The target is a Bacteroidota toxin of the RelE/ParE family, from a type II toxin-antitoxin system. The site is a mostly helical surface with an adjoining strand, and the binder is a nanobody.

Target sequence: MKSGFNIIWSDEAKNNLLCIIDYFETNWNEKGLRNFFEKFEKTLQLISQNPQIFRLTNKRKNVRKCVFSKQTSIYYKFENNKVYLITLFDNRQNPKRLKILKVK

Starting nanobody: QVQLVESGGGLVQPGGSLRLSCAASGFNIRIYNLYWVRQAPGKGPEWLSHMPPFSDDKKYTDSVKGRFTISRDNAKNTLYLQMNSLKPDDTAVYYCVARLPPLRGDPYWGQGTQVTVSS

The two are predicted to dock like this:
């Protein structure tokens, strides 16, 4: 039997992760990047095991928000034993991305 | 469209060296956990090495530590395994594996390349 929900990455979330990595590497912050990924891995495992743990931010679309850090939030939904990562939002790297979340 | 293709396998004498390559297409390896896995005849898969998305934090199983080196070239979208001081026990099919976080996610696998270490 499966123990947890499979994580499905949207193209947007994949591109967001590329940008986050780019931010840390451009700023020569290897320690920050390592710490980011250590926490990120644990957080995704937690969401996979308990996808209801973080609060709804949009009831109609069943979207939940994990406040990952002061700068980064993970937006996801889940159904049918799958977690769909919608967006990884980081306000340091691309302030214009806040507009995308407002529209939705 | 997503594909991993290993190359560089072959027959080598004990003590010899080989360099395996794994070319990725259809996705960007930079955000993936990358692995080398081998499977010898009659044995289960052995996960040899791991390279997380954030570059140089490499891990190795004890049986290959000091002899094998995992590396990547993000510009060429390619993963490598440098194998030195090869032993007959290293004879196996070698696979590259790519997995998005978390470490439990569904991985992409290559087709495998045969390495045979024999006199």
């Amino acid at each position: 039997m499966k123990s947890g929900f499979n994580i499905i990455w949207s193209d947007e979330a994949k591109n967001n992760l590329l940008c986050i990595i780019d931010y840390f590497e451009t700023n020569w912050n290897e320690k920050g990047l390592r710490n980011f990924f250590e926490k990120f891995e644990k957080t995704l495992q937690l969401i996979s095991q308990n996808p209801q743990i973080f609060r709804l931010t949009n009831k109609r679309k069943n979207v939940r928000k994990c406040v990952f850090s002061k700068q980064t939030s993970i937006y996801y939904k889940f159904e049918n034993n799958k977690v769909y990562l919608i967006t990884l939002f980081d306000n340091r790297q691309n302030p214009k991305r806040l507009k995308i979340l407002k529209v939705k | 469209q997503v594909q991993l293709v290993e190359s560089g396998g072959g027959l080598v004498q004990p003590g010899g060296s080989l360099r395996l390559s794994c070319a990725a297409s259809g996705f960007n390896i930079r955000i993936y956990n990358l692995y080398w896995v081998r499977q010898a005849p009659g044995k289960g898969p052995e996960w040899l090495s791991h390279m997380p998305p954030f570059s140089d934090d490499k891990k190795y199983t004890d049986s290959v530590k000091g002899r094998f080196t995992i590396s990547r070239d993000n510009a060429k979208n390619t993963l490598y395994l440098q194998m030195n001081s090869l032993k007959p026990d290293d004879t196996a099919v070698y696979y590259c594996v790519a997995r998005l976080p978390p470490l439990r996610g569904d991985p992409y696998w290559g087709q495998g390349t045969q390495v045979t270490v024999s006199s």

The site includes the target's Ile7 and Trp9 on the strand, and helical residues such as Leu18, Phe37 and Glu41. Numbering runs sequentially along each chain, without an antibody scheme. All structures and binding effects here are computed, not measured.

## Trial 1

Q: The binder's Asn33, in CDR1, has no steady contact with the target. What does N33Y do?

A: Predicted affinity rises, and the change is kept. Tyrosine lies against the target's Glu41 and hydrogen-bonds to it, probably because it reaches farther than asparagine.

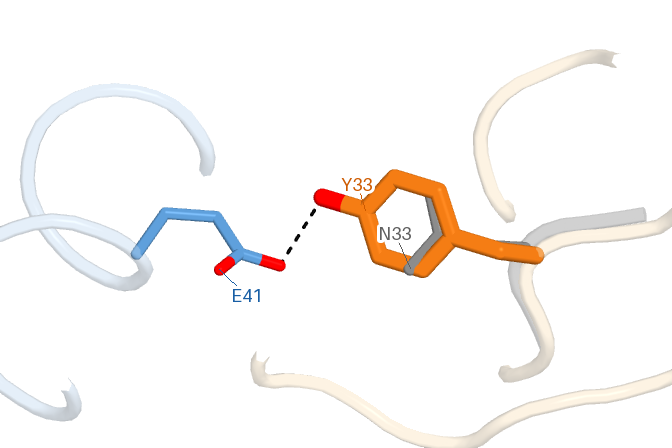
N33Y beside the target's Glu41, with the old side chain gray, the new one orange and target residues blue. Dashes in these pictures mark polar contacts in a single prediction; the text counts only contacts that most of the models share.

## Trial 2

Q: The binder's Ile31, in CDR1, rests against the target's Lys14, Leu17 and Leu18. How does I31L fare?

A: It is predicted to bind more weakly, so isoleucine stays. Leucine touches the same residues, but elsewhere the binder's Arg104 loses its hydrogen bond to the target's Ser48. Different branching may shift how the binder sits.

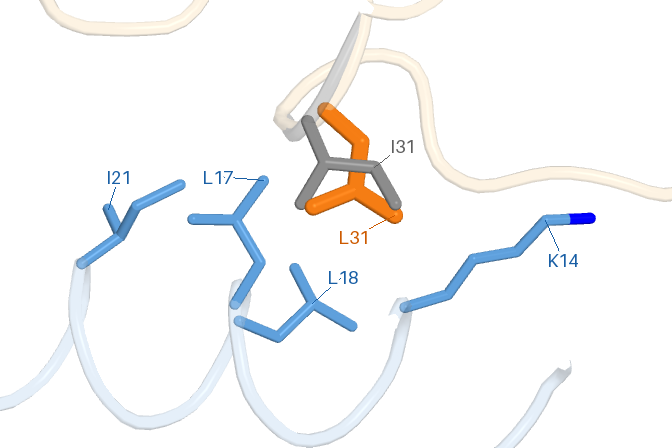
I31L with the target's Lys14, Leu17, Leu18 and Ile21.

## Trial 3

Q: In CDR2, the binder's Phe54 contacts the target's Ile21, Leu33, Arg34 and Phe37. What follows from F54V?

A: Predicted affinity is about the same, and the change is not adopted. Valine gives up Ile21 and Arg34 but retains Leu33 and Phe37, suggesting that a smaller hydrophobic group can suffice here.

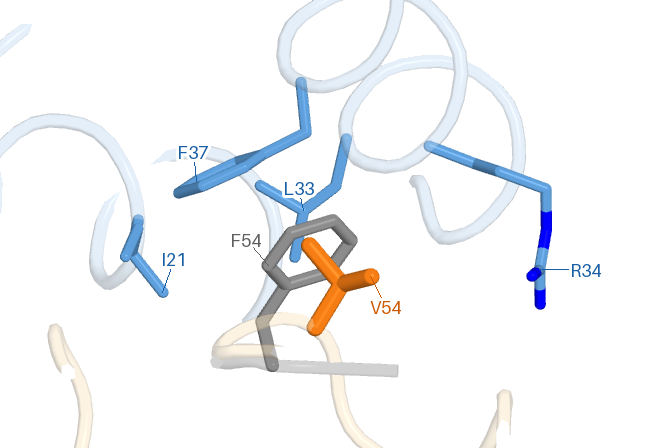
F54V with the target's Ile21, Leu33, Arg34 and Phe37.

## Trial 4

Q: What happens with I31A, at the binder residue that meets the target's Lys14, Leu17 and Leu18?

A: Predicted affinity falls sharply, and the change is dropped. The binder can no longer be placed reliably. A lone methyl group probably leaves this hydrophobic patch unfilled.

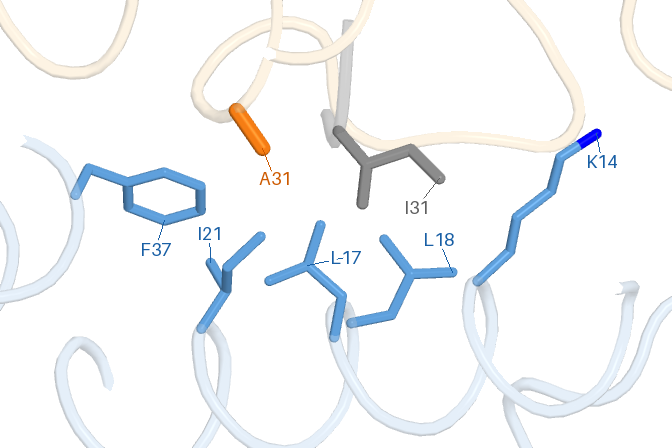
I31A with the target's Lys14, Leu17, Leu18, Ile21 and Phe37.

## Trial 5

Q: In CDR3, the binder's Leu100 touches the target's Trp9 and Lys14, while its Pro102 touches Ile7 and Leu44. What is the effect of L100D/P102K?

A: The pair is computed to be strongly unfavorable and is discarded. No dependable binding arrangement emerges. Charges against largely nonpolar surfaces are a likely cause, though neither change can be singled out.

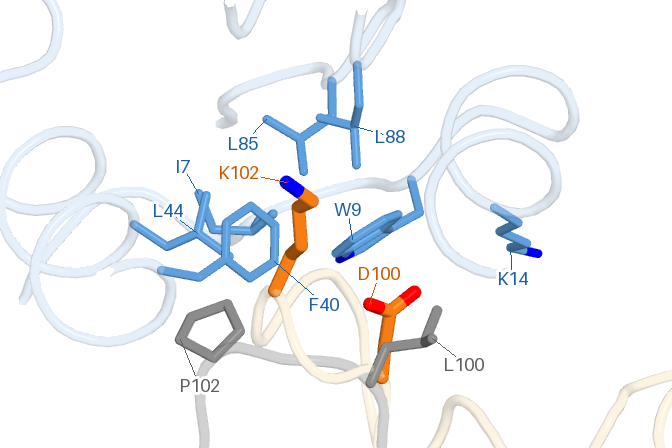
L100D/P102K overlaid on the earlier pose, near target residues including Ile7, Trp9, Lys14 and Leu44.

## Trial 6

Q: The binder's Arg104, in CDR3, hydrogen-bonds to the target's Ser48. How does R104P compare?

A: Predicted affinity increases, and R104P joins N33Y in the best design so far. Proline makes no steady contact itself, but the backbone of the binder's Leu103 gains a hydrogen bond to the target's Gln45. Proline's restricted backbone may hold the loop in a suitable shape.

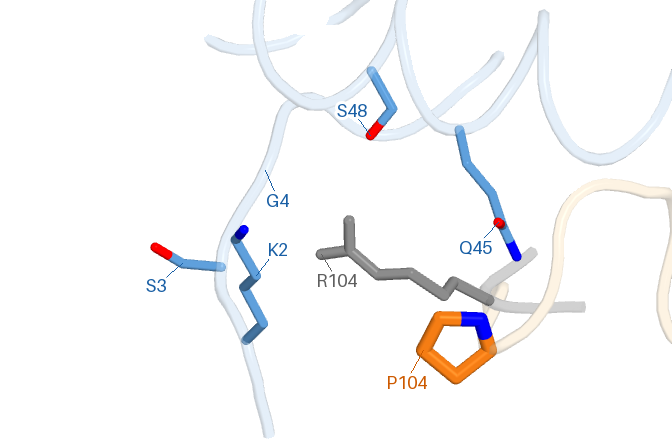
R104P near target residues including Gln45 and Ser48.

## Trial 7

Q: The binder's Ile31 still lies against the target's Lys14, Leu17 and Leu18. What does I31T do?

A: It is expected to reduce affinity greatly and is not kept. The binder's position becomes uncertain. Threonine branches like isoleucine but is smaller and polar, so the patch seems to need hydrophobic bulk as well as shape.

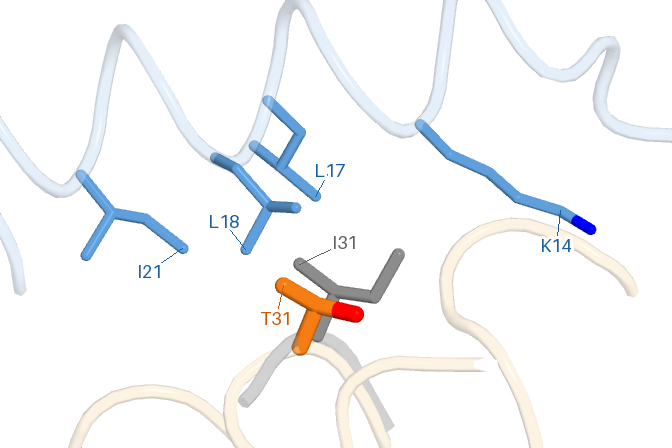
I31T overlaid on the earlier pose, with the target's Lys14, Leu17, Leu18 and Ile21.

## Trial 8

Q: In CDR1, the binder's Asn28 touches the target's Leu18. What comes of N28R?

A: Predicted affinity decreases steeply, so asparagine remains. No trustworthy complex is modelled. Arginine may be too large for this spot, although the old contact alone does not explain so great a loss.

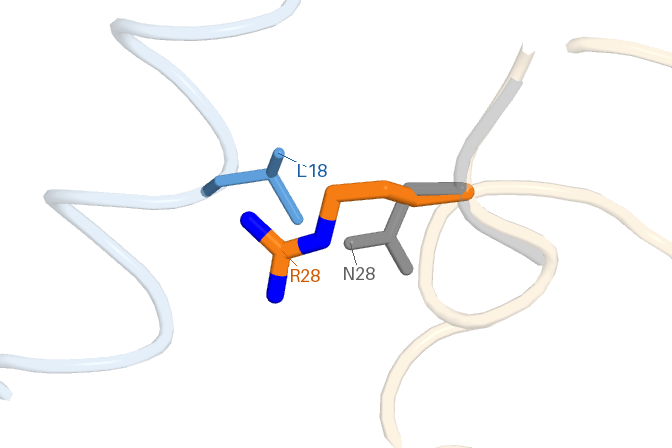
N28R overlaid on the earlier pose, beside the target's Leu18.

## Trial 9

Q: The binder's Pro101, in CDR3, contacts the target's Trp9 and Phe37, and its backbone hydrogen-bonds to Trp9. How does P101F fare?

A: The variant is predicted to bind far more weakly and is set aside. Its placement is unreliable. Phenylalanine might crowd the target's aromatic rings, and it removes the backbone constraint that may position the hydrogen bond.

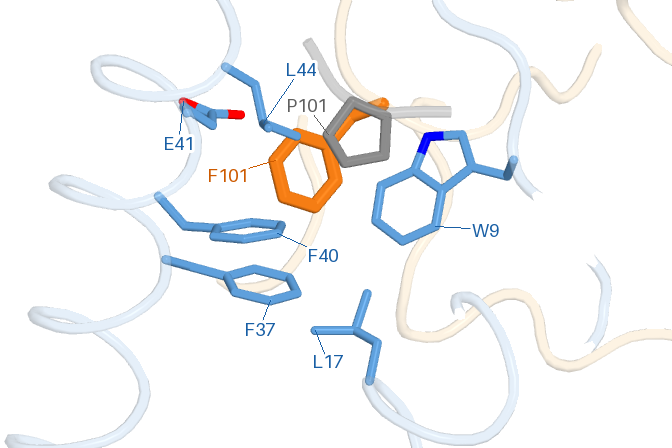
P101F among target residues including Trp9, Phe37 and Phe40.

## Trial 10

Q: The binder's Tyr33 touches the target's Phe37 and Glu41 and hydrogen-bonds to the latter. What is the result of Y33E?

A: Predicted affinity falls a long way, and tyrosine is retained. Glutamate finds no steady partner, probably because Glu41 repels it. The binder's Asn28 also loses contact with the target's Leu18, and its Pro101 no longer lies against Trp9.

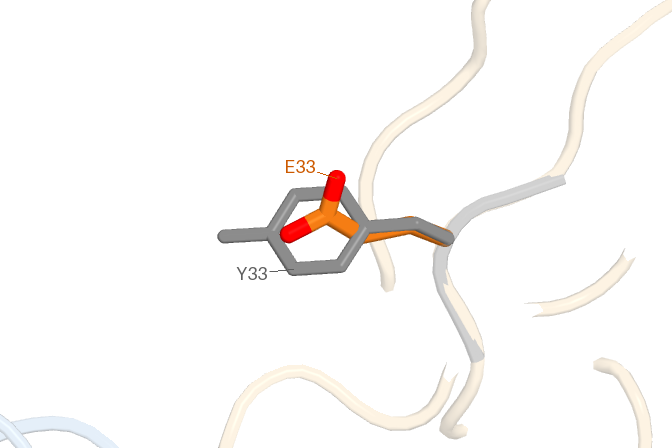
Y33E with the old binder overlaid on the new pose, and no target residue close enough to draw.

## Trial 11

Q: What does N28F do at the binder's contact with the target's Leu18?

A: This change is computed to be highly unfavorable and is dropped. The model cannot settle on a placement. Since both a charged and a hydrophobic replacement fare badly, their shared bulk, or the loss of asparagine's influence on loop shape, may be responsible.

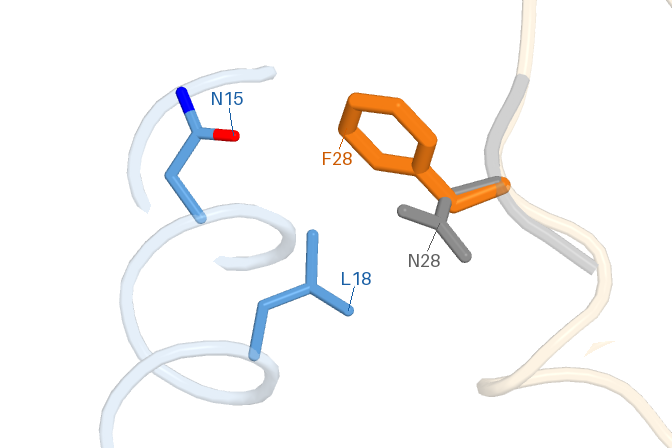
N28F overlaid on the earlier pose, with the target's Asn15 and Leu18.

## Trial 12

Q: The binder's Pro102 now rests against the target's Ile7, Leu44 and Gln45. What follows from P102T?

A: Predicted affinity decreases greatly, so proline stays. The modelled complex is again uncertain. Threonine likely loosens the loop and brings a hydroxyl to a mostly nonpolar patch.

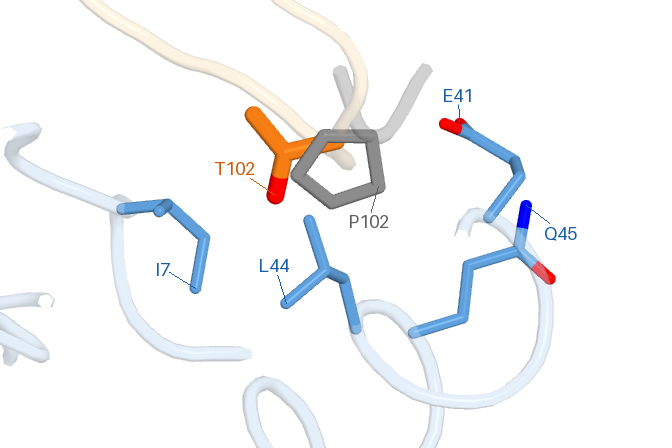
P102T with the target's Ile7, Glu41, Leu44 and Gln45.

## Trial 13

Q: In CDR2, the binder's Ser55 grazes the target's Arg34, and its Asp57 forms a salt bridge with that arginine. What does S55G/D57A do?

A: The pair is expected to enhance affinity, and both changes carry forward. Gly55 only brushes the target's Leu33, and Ala57 has no steady contact. The binder's Tyr33 also loses contact with the target's Phe37, as does its Phe54 with Ile21. These contacts do not explain the gain. Glycine may ease a turn, but neither change is tested alone.

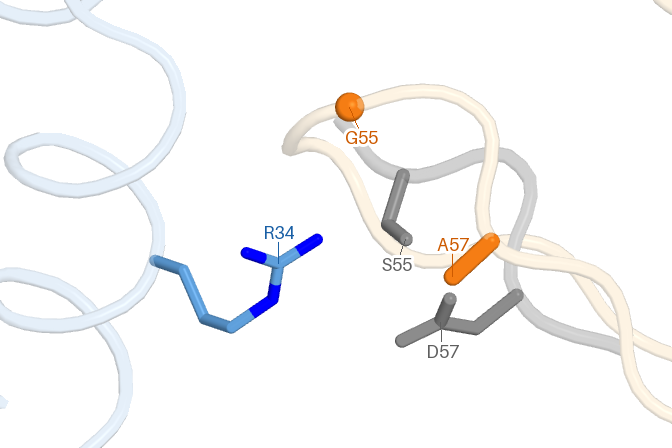
S55G/D57A near the target's Arg34.

## Trial 14

Q: The binder's Phe54 lies against the target's Leu33, Arg34 and Phe37. How does F54D compare?

A: Predicted affinity falls heavily, and the change is discarded. No reliable pose results, despite the nearby arginine. Given that valine was tolerated, the likely problem is a charge against Leu33 and Phe37.

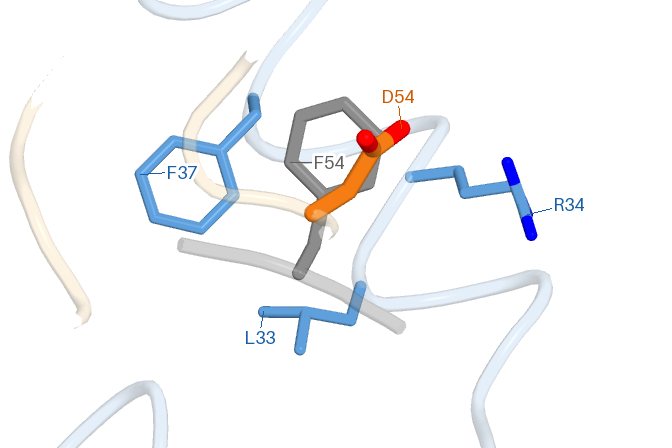
F54D with the target's Leu33, Arg34 and Phe37.

## Trial 15

Q: The binder's Tyr32, in CDR1, makes only glancing contact with the target's Lys14. What is the effect of Y32F?

A: The variant is predicted to bind more tightly and becomes the best design so far. Phenylalanine has no steady target contact, so the interface offers no clear explanation. Losing the hydroxyl may help the binder's own packing.

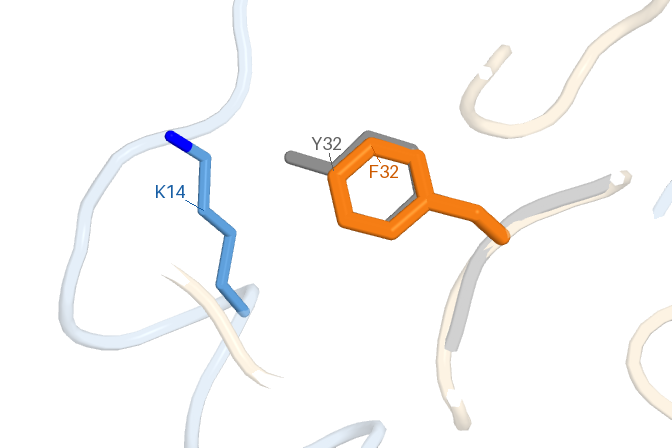
Y32F near the target's Lys14.

## Trial 16

Q: The binder's Pro101 now touches the target's Trp9, Phe37 and Phe40, still with a backbone hydrogen bond to Trp9. What does P101F do in this background?

A: It is expected to reduce affinity severely and is not adopted. As before, the binder cannot be placed with any certainty, supporting the inference that this aromatic cluster suits a compact, rigid residue.

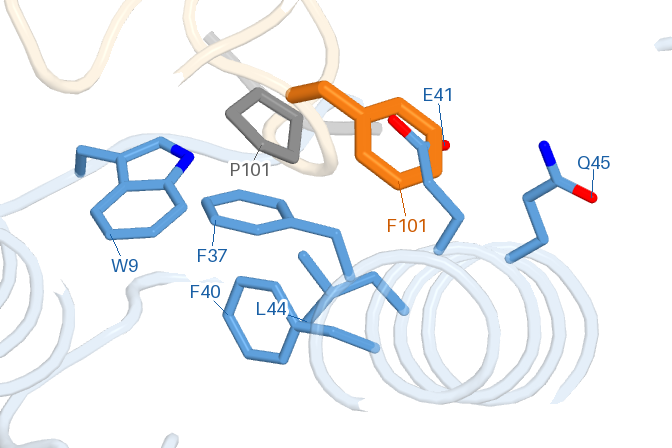
P101F overlaid on the earlier pose, among target residues including Trp9, Phe37 and Phe40.

## Trial 17

Q: The binder's Tyr33 hydrogen-bonds to the target's Glu41, and its Phe54 contacts Leu33, Arg34 and Phe37. What comes of Y33W/F54V?

A: Predicted affinity decreases sharply, and neither change is kept. Trp33 touches Glu41 without the hydrogen bond, while Val54 meets the target's Ile21, Leu33 and Phe37. The binder's Asn28 loses a hydrogen bond to the backbone of the target's Leu101, its Ile31 loses Ile21, and its framework Asn77 loses the target's Val103. Tryptophan is the likelier cause, since F54V alone was neutral, but that was in an earlier background.

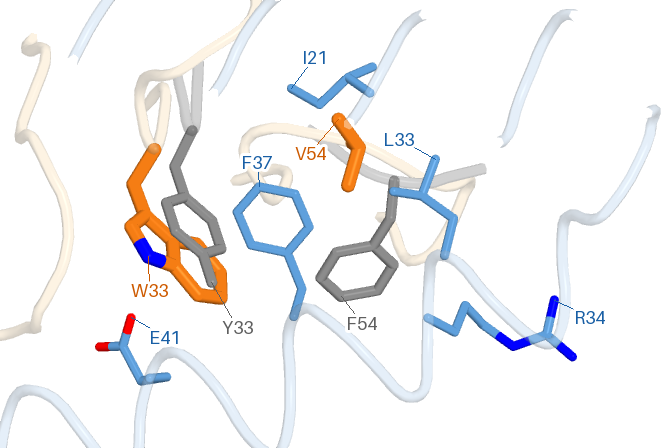
Y33W/F54V with the target's Ile21, Leu33, Arg34, Phe37 and Glu41.

## What the target wants

The best design overall comes from trial 15 and carries Y32F/N33Y/S55G/D57A/R104P. It is predicted to bind far more tightly than the starting nanobody, with a confidently modelled interface.

Final nanobody: QVQLVESGGGLVQPGGSLRLSCAASGFNIRIFYLYWVRQAPGKGPEWLSHMPPFGDAKKYTDSVKGRFTISRDNAKNTLYLQMNSLKPDDTAVYYCVARLPPLPGDPYWGQGTQVTVSS

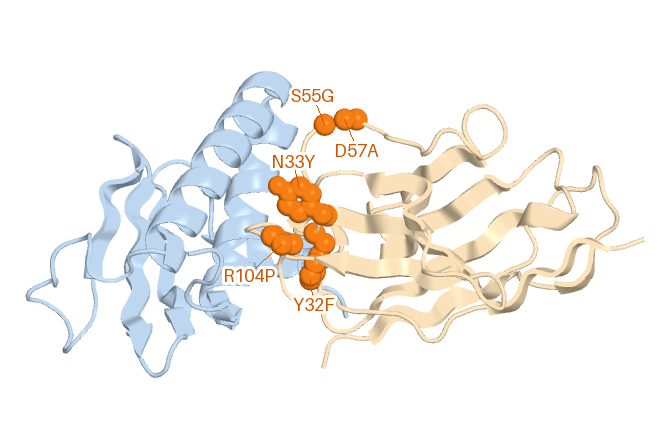
The whole final complex, with the target pale blue, the binder pale orange and side chains that differ from the start as orange spheres.

The predictions favor closely fitting hydrophobic side chains. The binder's Ile31 covers the target's Lys14, Leu17, Leu18 and Ile21, and position 54 needs a nonpolar group against the target's Leu33 and Phe37. In CDR3, the binder's Leu100, Pro101 and Pro102 cover the surface around the target's Ile7, Trp9, Phe40 and Leu44. Proline is also favored at binder position 104, perhaps helping the preceding backbone bond to the target's Gln45.

Among polar binder residues, the predictions favor Tyr33 for its hydrogen bond to the target's Glu41, and the compact Asn28 beside the target's Leu18. The binder's Arg30 forms salt bridges with the target's Asp22 and Glu25, though it is never varied. Phe32 and the Gly55/Ala57 pair are favored in the binder for less evident reasons.

The predictions argue against smaller or differently branched residues at binder position 31, bulky ones at 28, negative charge at 33 or 54, and the tested replacements for Pro101 and Pro102.